User: The target is histone-lysine N-methyltransferase NSD3: GKAGKKLHYKQIVWVKLGNYRWWPAEICNPRSVPLNIQGLKHDLGDFPVFFFGSHDYYWVHQGRVFPYVEGDKSFAEGQTSINKTFKKALEEAAKRFQELKAQRESKEALEIE

The starting design is a 65-residue minibinder: SKRERVRELYREGLRAIRQAPDGEARFEALMRAHEELSEVDPSGELKQVAMQYLRRAIIKIEERQ

Modelled complex:
């Protein structure tokens, strides 16, 4: 079930939570999440994400998941909430995105030698 | 006990979500539950399960709208 989107572990994404809210998360390997989460009922093809800000796991259908793009403000700008947890989530997602980008670039630099 | 308190907070959160008049109110109820659960269960082991079910409840409600 990944034909329409290219999704991978550790990818930062936006998750559609119902009709009115987008929330930033990281795609997780099902084998690496806590055991009590691994055992929760979910549909075939669902995969776990880790929500920034609230720091909880959720089994999500791929149709609710969209890639996080550096500098793209469209998902956050459409929301009027001043909730501190959402604000924390935005900050954490941006930091994590830069950490993953830096790790990939550092690995590539070492391989040139 | 911690388990009993988490169960109580879950029930309160679910009730608030079900009674909420719109999506903004449902989201606010979810975040309030998150804050209360985080205070009672700092390790997050029980909170994780409760949050999963509360988020599923929101999604199911909004799918019917």
């Amino acid at each position: 079930g990944k034909a329409g989107k290219k999704l991978h572990y550790k990818q930062i994404v936006w998750v559609k939570l119902g009709n009115y809210r987008w929330w930033p998360a990281e795609i997780c390997n099902p084998r690496s999440v806590p055991l009590n989460i691994q055992g929760l009922k979910h549909d075939l093809g669902d995969f776990p994400v880790f929500f920034f800000g609230s720091h909880d796991y959720y089994w999500v259908h791929q149709g609710r998941v969209f890639p996080y793009v550096e500098g793209d403000k469209s998902f956050a700008e459409g929301q009027t909430s001043i909730n501190k947890t959402f604000k924390k989530a935005l900050e954490e997602a941006a930091k994590r995105f830069q950490e993953l980008k830096a790790q990939r670039e550092s690995k590539e630099a070492l391989e040139i030698e | 006990s911690k388990r009993e308190r988490v169960r109580e907070l879950y029930r309160e959160g679910l009730r608030a979500i079900r009674q909420a008049p719109d999506g903004e109110a449902r989201f606010e109820a979810l975040m309030r539950a998150h804050e209360e659960l985080s205070e009672v269960d700092p390790s997050g082991e029980l909170k994780q399960v409760a949050m999963q079910y509360l988020r599923r409840a929101i999604i199911k409600i909004e799918e019917r709208q």

How does it sit?

Advisor: Every structure and outcome here is computed, and none is measured. Binder helix 3 supplies most of the interface: its Gln48, Gln52 and Arg55 meet the target strand spanning His55 to Trp59, while its Glu62 reaches the target loop at Gly18 and Asn19. From helix 2, Phe27 and Met31 rest against the target's Trp23 and Asn83.

User: What does Arg26Ile + His34Arg + Arg55Phe do?

Advisor: Arg26 has no stable contact, and His34 touches target Ser54. Arg55 lies against the target's Phe51 and Tyr58, hydrogen-bonds to Ser54 and forms a salt bridge with Asp56. The variant is inferior by the score, so the start remains the current lead. Arg34 still touches Ser54, but Phe55 meets target Leu17, Tyr58 and Val60 without either polar bond. That loss is a plausible cause, though three mutations change together.

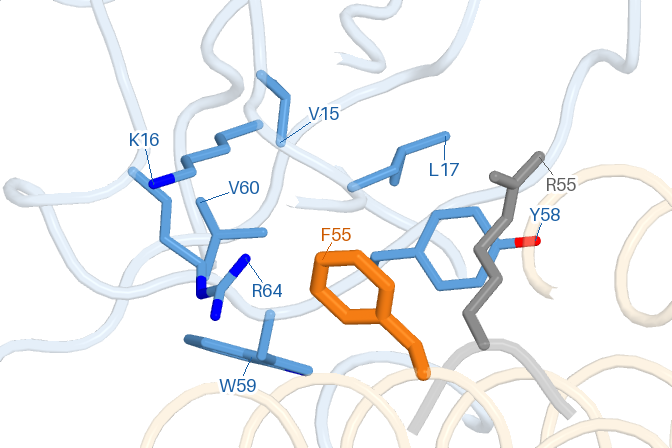
Arg55Phe near target Leu17, Tyr58 and Val60, with the old side chain gray, the new one orange and target residues blue. Throughout, dashed lines are the polar contacts of just the one model drawn; the text follows the consensus of the predictions, so the two can differ.

User: And Lys2Arg + His34Arg + Lys47Arg?

Advisor: Lys2 has no regular partner, His34 rests on target Ser54, and Lys47 grazes it. Predicted affinity is about the same, and the current lead stays. Arg34 adds a hydrogen bond to Ser54's backbone without evident net benefit, while the other new arginines make no lasting contact.

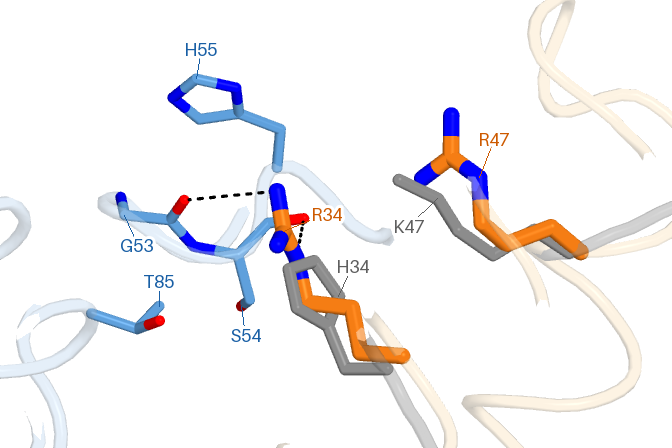
His34Arg + Lys47Arg beside target Ser54 and His55.

User: What about Glu45Arg?

Advisor: This loop residue bonds to target Asn36 through its own backbone. The score is essentially unchanged, so the mutation is dropped. Arg45 keeps the bond and also leans on Asn36. A backbone bond probably cares little about side-chain charge.

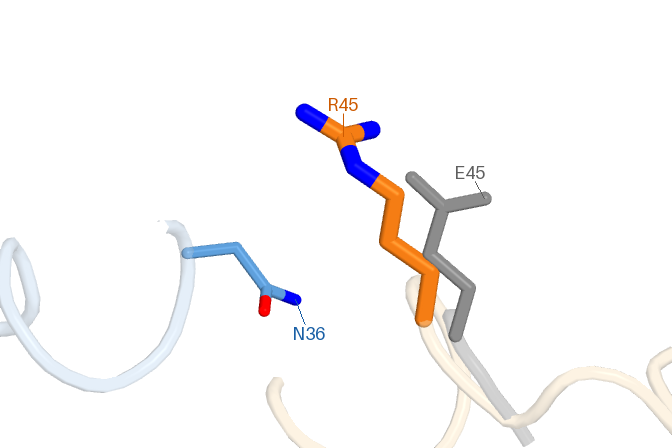
Glu45Arg beside target Asn36.

User: How does Ile59Val fare?

Advisor: Ile59, in helix 3, touches target Tyr58 and Arg64. Predicted affinity is higher, and this becomes the current lead. Val59 meets target Leu17 instead, and binder Gln65 gains a hydrogen bond to target Tyr20. The smaller side chain may let the helix end settle more comfortably.

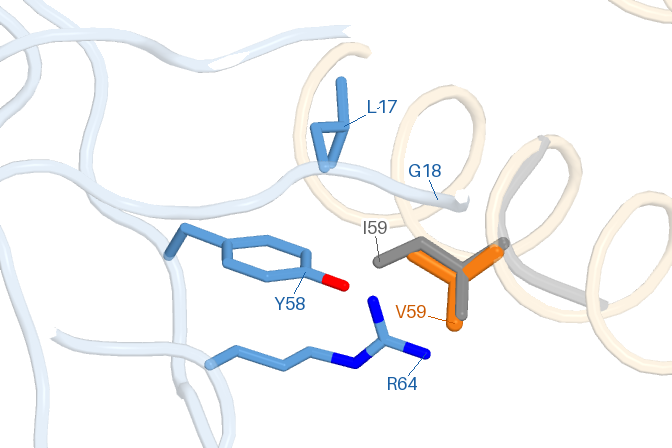
Ile59Val among target Leu17, Tyr58 and Arg64.

User: What happens with Phe27Ile?

Advisor: Phe27 lies against target Arg21, Trp23 and Asn83. The mutation is superior by the score and carries forward. Ile27 contacts target Leu17 and Arg21, and binder His34 gains a bond to target Ser54's backbone. A branched aliphatic group seems to fit this patch better than a flat ring.

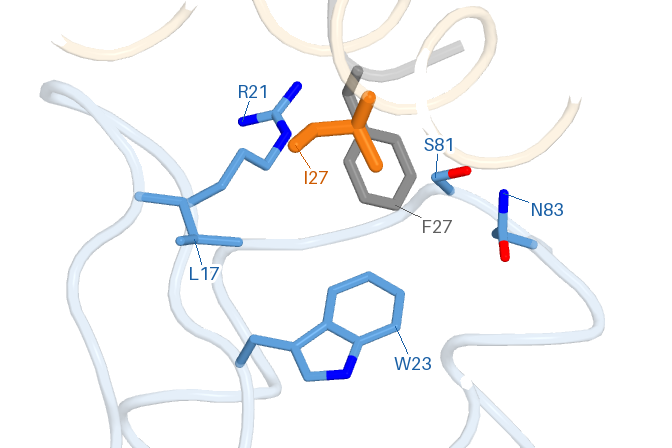
Phe27Ile near target Leu17, Arg21, Trp23 and Asn83.

User: And Glu62Asp?

Advisor: Glu62 touches target Gly18 and Tyr20 and hydrogen-bonds with Asn19. Predicted affinity is lower, so glutamate stays. Asp62 gains a salt bridge to target Arg64 and still bonds to Asn19, but loses Tyr20 and the backbone-mediated bonds. Glutamate's extra reach probably suits this loop.

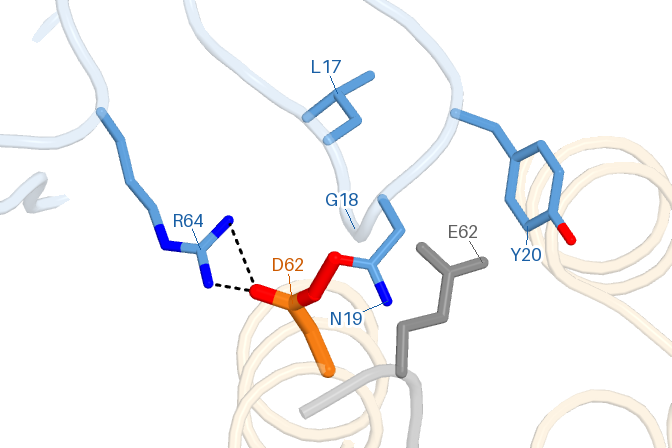
Glu62Asp beside target Gly18, Asn19, Tyr20 and Arg64.

User: What does Glu36Arg do?

Advisor: Glu36, in helix 2, has no consistent target contact. The two designs are about level by the score, and the current lead stands. Arg36 finds no partner either, which likely explains why reversing the charge matters little.

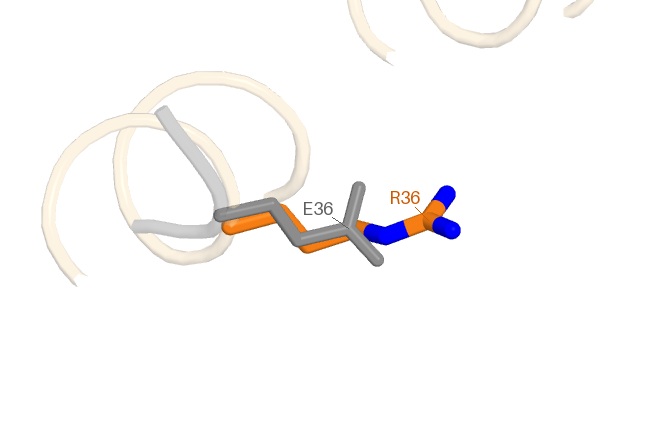
Glu36Arg, with no target residue near enough to draw.

User: How about Leu37Val + Tyr53Leu + Arg55Phe?

Advisor: Leu37 has no stable contact, Tyr53 brushes target Leu40, and Arg55 bonds to target Ser54 and Asp56. This trial is inferior by the score and is set aside. Val37 and Leu53 do not engage the target, and Phe55 again turns to target Leu17, Tyr58 and Val60. The binder shifts, and new polar bonds elsewhere apparently cannot replace arginine's, although the other mutations may contribute.

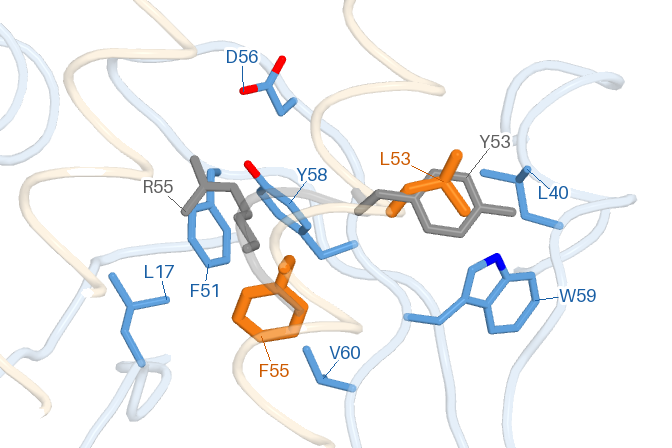
Tyr53Leu + Arg55Phe near target Leu17, Leu40, Asp56 and Tyr58.

User: And Ile27His?

Advisor: Ile27 sits against target Leu17 and Arg21. With histidine, predicted affinity is lower, so isoleucine remains. His27 touches target Arg21 and Trp23 and bonds to Asn83, but leaves Leu17. Nonpolar packing appears more useful here than that hydrogen bond.

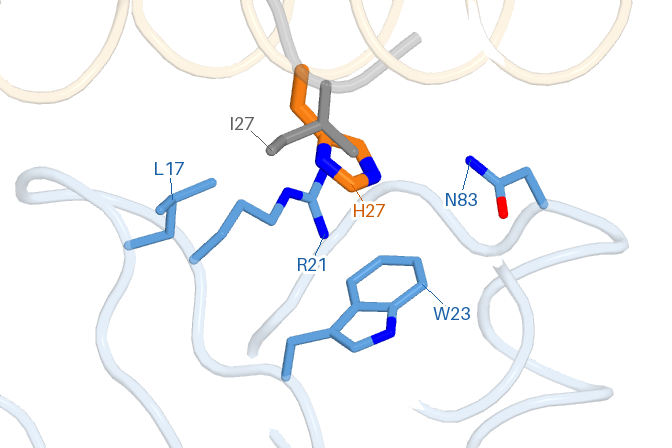
Ile27His among target Leu17, Arg21, Trp23 and Asn83.

User: What about Arg55Tyr?

Advisor: Arg55 combines packing against target Phe51 and Tyr58 with bonds to Ser54 and Asp56. Tyrosine is inferior by the score and is not kept. It meets target Leu17, Tyr58 and Val60 as the binder moves, and binder Gln48 loses its bond to target His55. Its hydroxyl seemingly cannot stand in for arginine's charged tip.

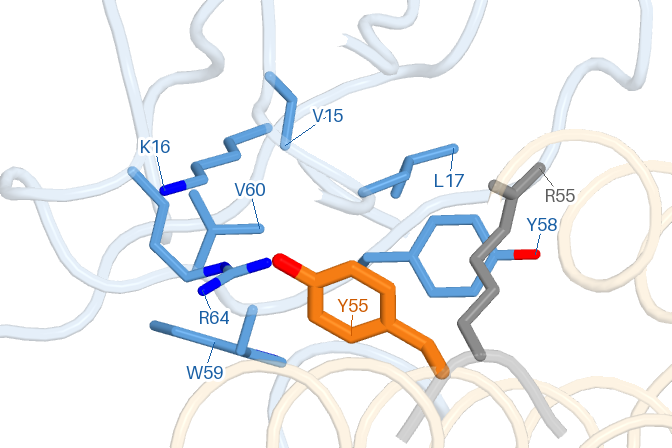
Arg55Tyr near target Leu17, Tyr58 and Val60.

User: How does Met51Ala + Arg55Glu + Glu62Arg fare?

Advisor: Met51 and Arg55 both contact target Asp56, while Glu62 holds the target's Asn19 loop. Predicted affinity is far lower, and the current lead is unchanged. The variant cannot be placed reliably, so its contacts are unknown. Repulsion between Glu55 and target Asp56 is plausible, but no mutation is isolated.

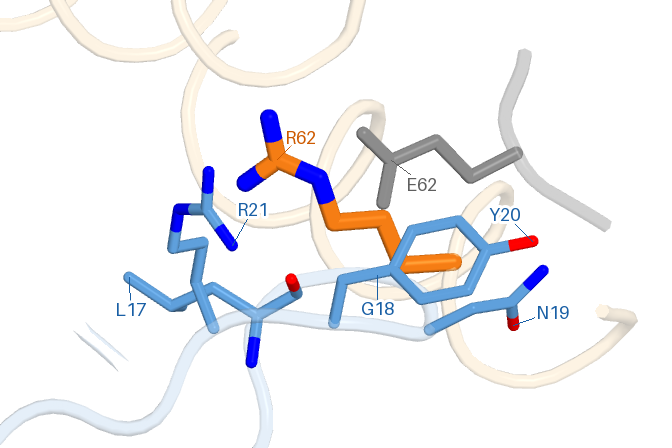
Glu62Arg near target Gly18, Asn19 and Tyr20, with the variant laid onto the earlier design's pose.

User: And Ile27Arg + Glu28Ser + Glu45Lys?

Advisor: Ile27 contacts target Leu17 and Arg21, Glu28 skims target Ser81 and Asn83, and Glu45 bonds to target Asn36. The combination is far inferior by the score and is discarded. Arg27 reaches target Leu17's backbone and Tyr20, Ser28 has no lasting contact, and Lys45 keeps the backbone bond. Binder Glu62 loses a bond to target Asn19. Replacing nonpolar packing with positive charge near target Arg21 may be part of the cost.

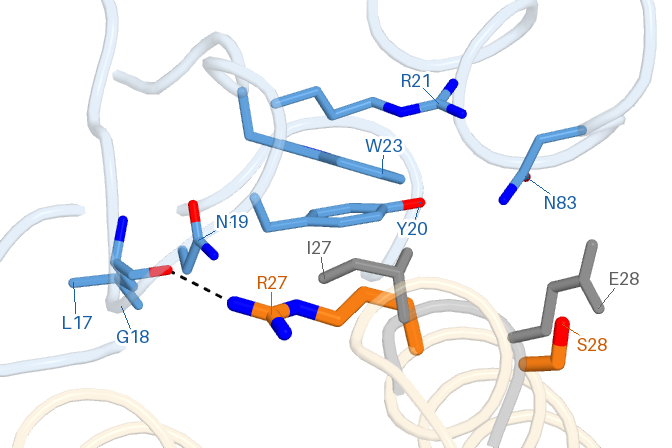
Ile27Arg + Glu28Ser near target Leu17, Tyr20, Arg21 and Asn83.

User: What does Gln48Leu + Glu63Asp do?

Advisor: Gln48 lies against target Ile37, Asp56 and Tyr57, bonding to the backbone of His55 and Tyr57. Glu63 pairs with target Arg64. Modelled affinity is lower, so neither is kept. Asp63 retains the salt bridge and Leu48 the packing, but leucine's side chain cannot hydrogen-bond, making it the likelier cause. Binder Glu62 also loses a bond to target Asn19.

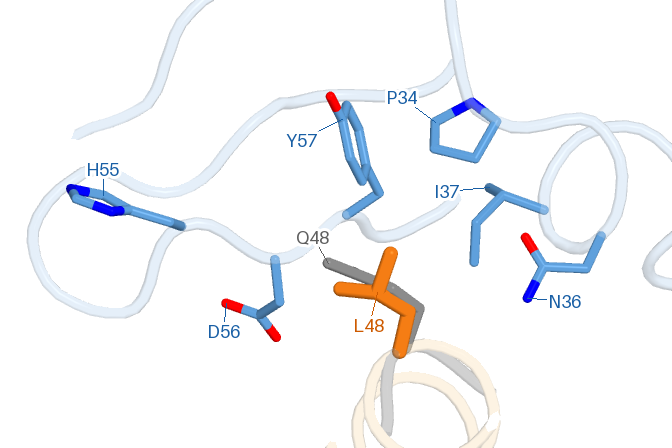
Gln48Leu among target Ile37, His55, Asp56 and Tyr57.

User: What about Arg11Glu + His34Asn + Glu45Gln?

Advisor: Arg11, in helix 1, has no regular partner, His34 bonds to target Ser54's backbone, and Glu45 to target Asn36. Superior by the score, this variant becomes the current lead. The mutated positions keep the same contacts, which leaves the gain unexplained locally. Elsewhere, binder Glu24 meets target Arg21, and binder Glu28 and Lys47 bond to target Asn83 and Ser54 respectively, which may help.

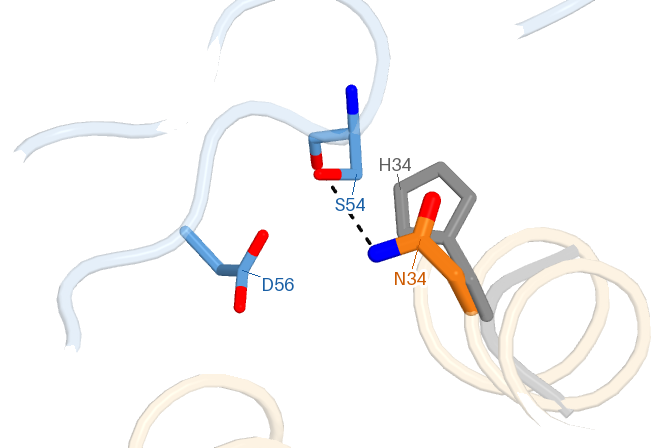
His34Asn beside target Ser54 and Asp56.

User: And Lys47Arg + Val49Pro?

Advisor: Lys47 bonds to target Ser54's backbone, and Val49 touches target Asn36. Predicted affinity is higher, and both carry forward. Arg47 bonds to the backbone of target Ser54 and His55, Pro49 meets target Leu40, and binder Gln52 gains a bond to target Lys41. Arginine's broad tip can span neighboring carbonyls, and proline is often tolerated near a helix's start, so either could contribute.

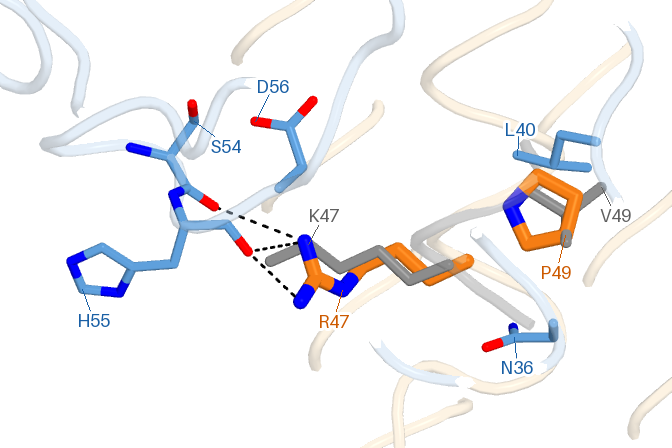
Lys47Arg + Val49Pro near target Asn36, Leu40, Ser54 and His55.

User: What happens with Arg55Ile?

Advisor: Arg55 still engages target Phe51, Tyr58, Ser54 and Asp56. Computed affinity is far lower, so arginine stays. Ile55 keeps the aromatic neighbors but loses both polar bonds, while binder Asn34 and Arg47 switch their bonding from target Ser54 to Asp56. Packing alone appears insufficient here.

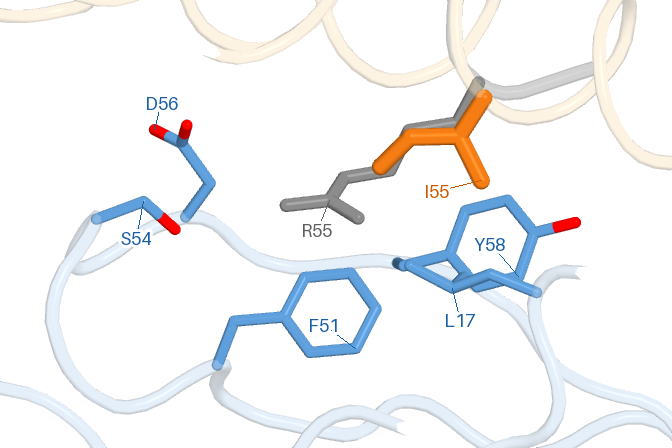
Arg55Ile among target Phe51, Ser54, Asp56 and Tyr58.

User: Which design is best overall, and what does this target want?

Advisor: The best carries Arg11Glu + Phe27Ile + His34Asn + Glu45Gln + Lys47Arg + Val49Pro + Ile59Val. It is far superior to the start by the score, with a confidently predicted interface: SKRERVRELYEEGLRAIRQAPDGEARIEALMRANEELSEVDPSGQLRQPAMQYLRRAIVKIEERQ

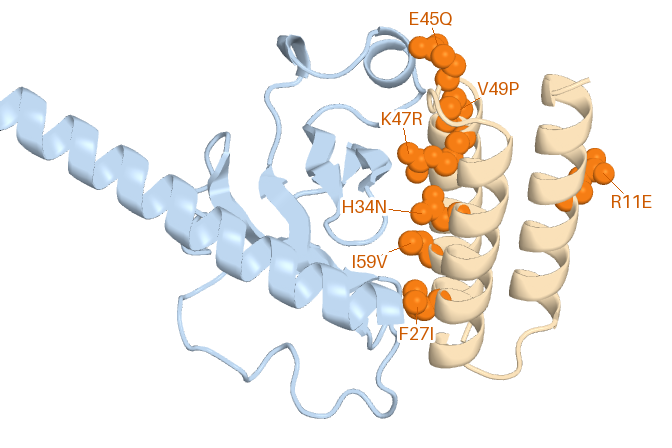
The whole final complex, with the target pale blue, the binder pale orange and side chains differing from the start as orange spheres.

The predictions favor polar side chains around the target's Ser54 to Trp59. Binder Arg55 is central, combining packing against aromatic rings with a salt bridge to target Asp56. Binder Asn34, Arg47, Gln48 and Gln52 support it with hydrogen bonds to the target backbone. At the edges, they favor aliphatic isoleucine at binder position 27, compact valine at 59 and glutamate's length at 62, with proline accepted at 49 and latitude at 36 and 45.

They disfavor aromatic or aliphatic replacements for Arg55, rings at 27 and a shorter acid at 62. Less certainly, because the evidence comes from combined mutations, they also disfavor an acid at 55, arginine at 27 and leucine at 48.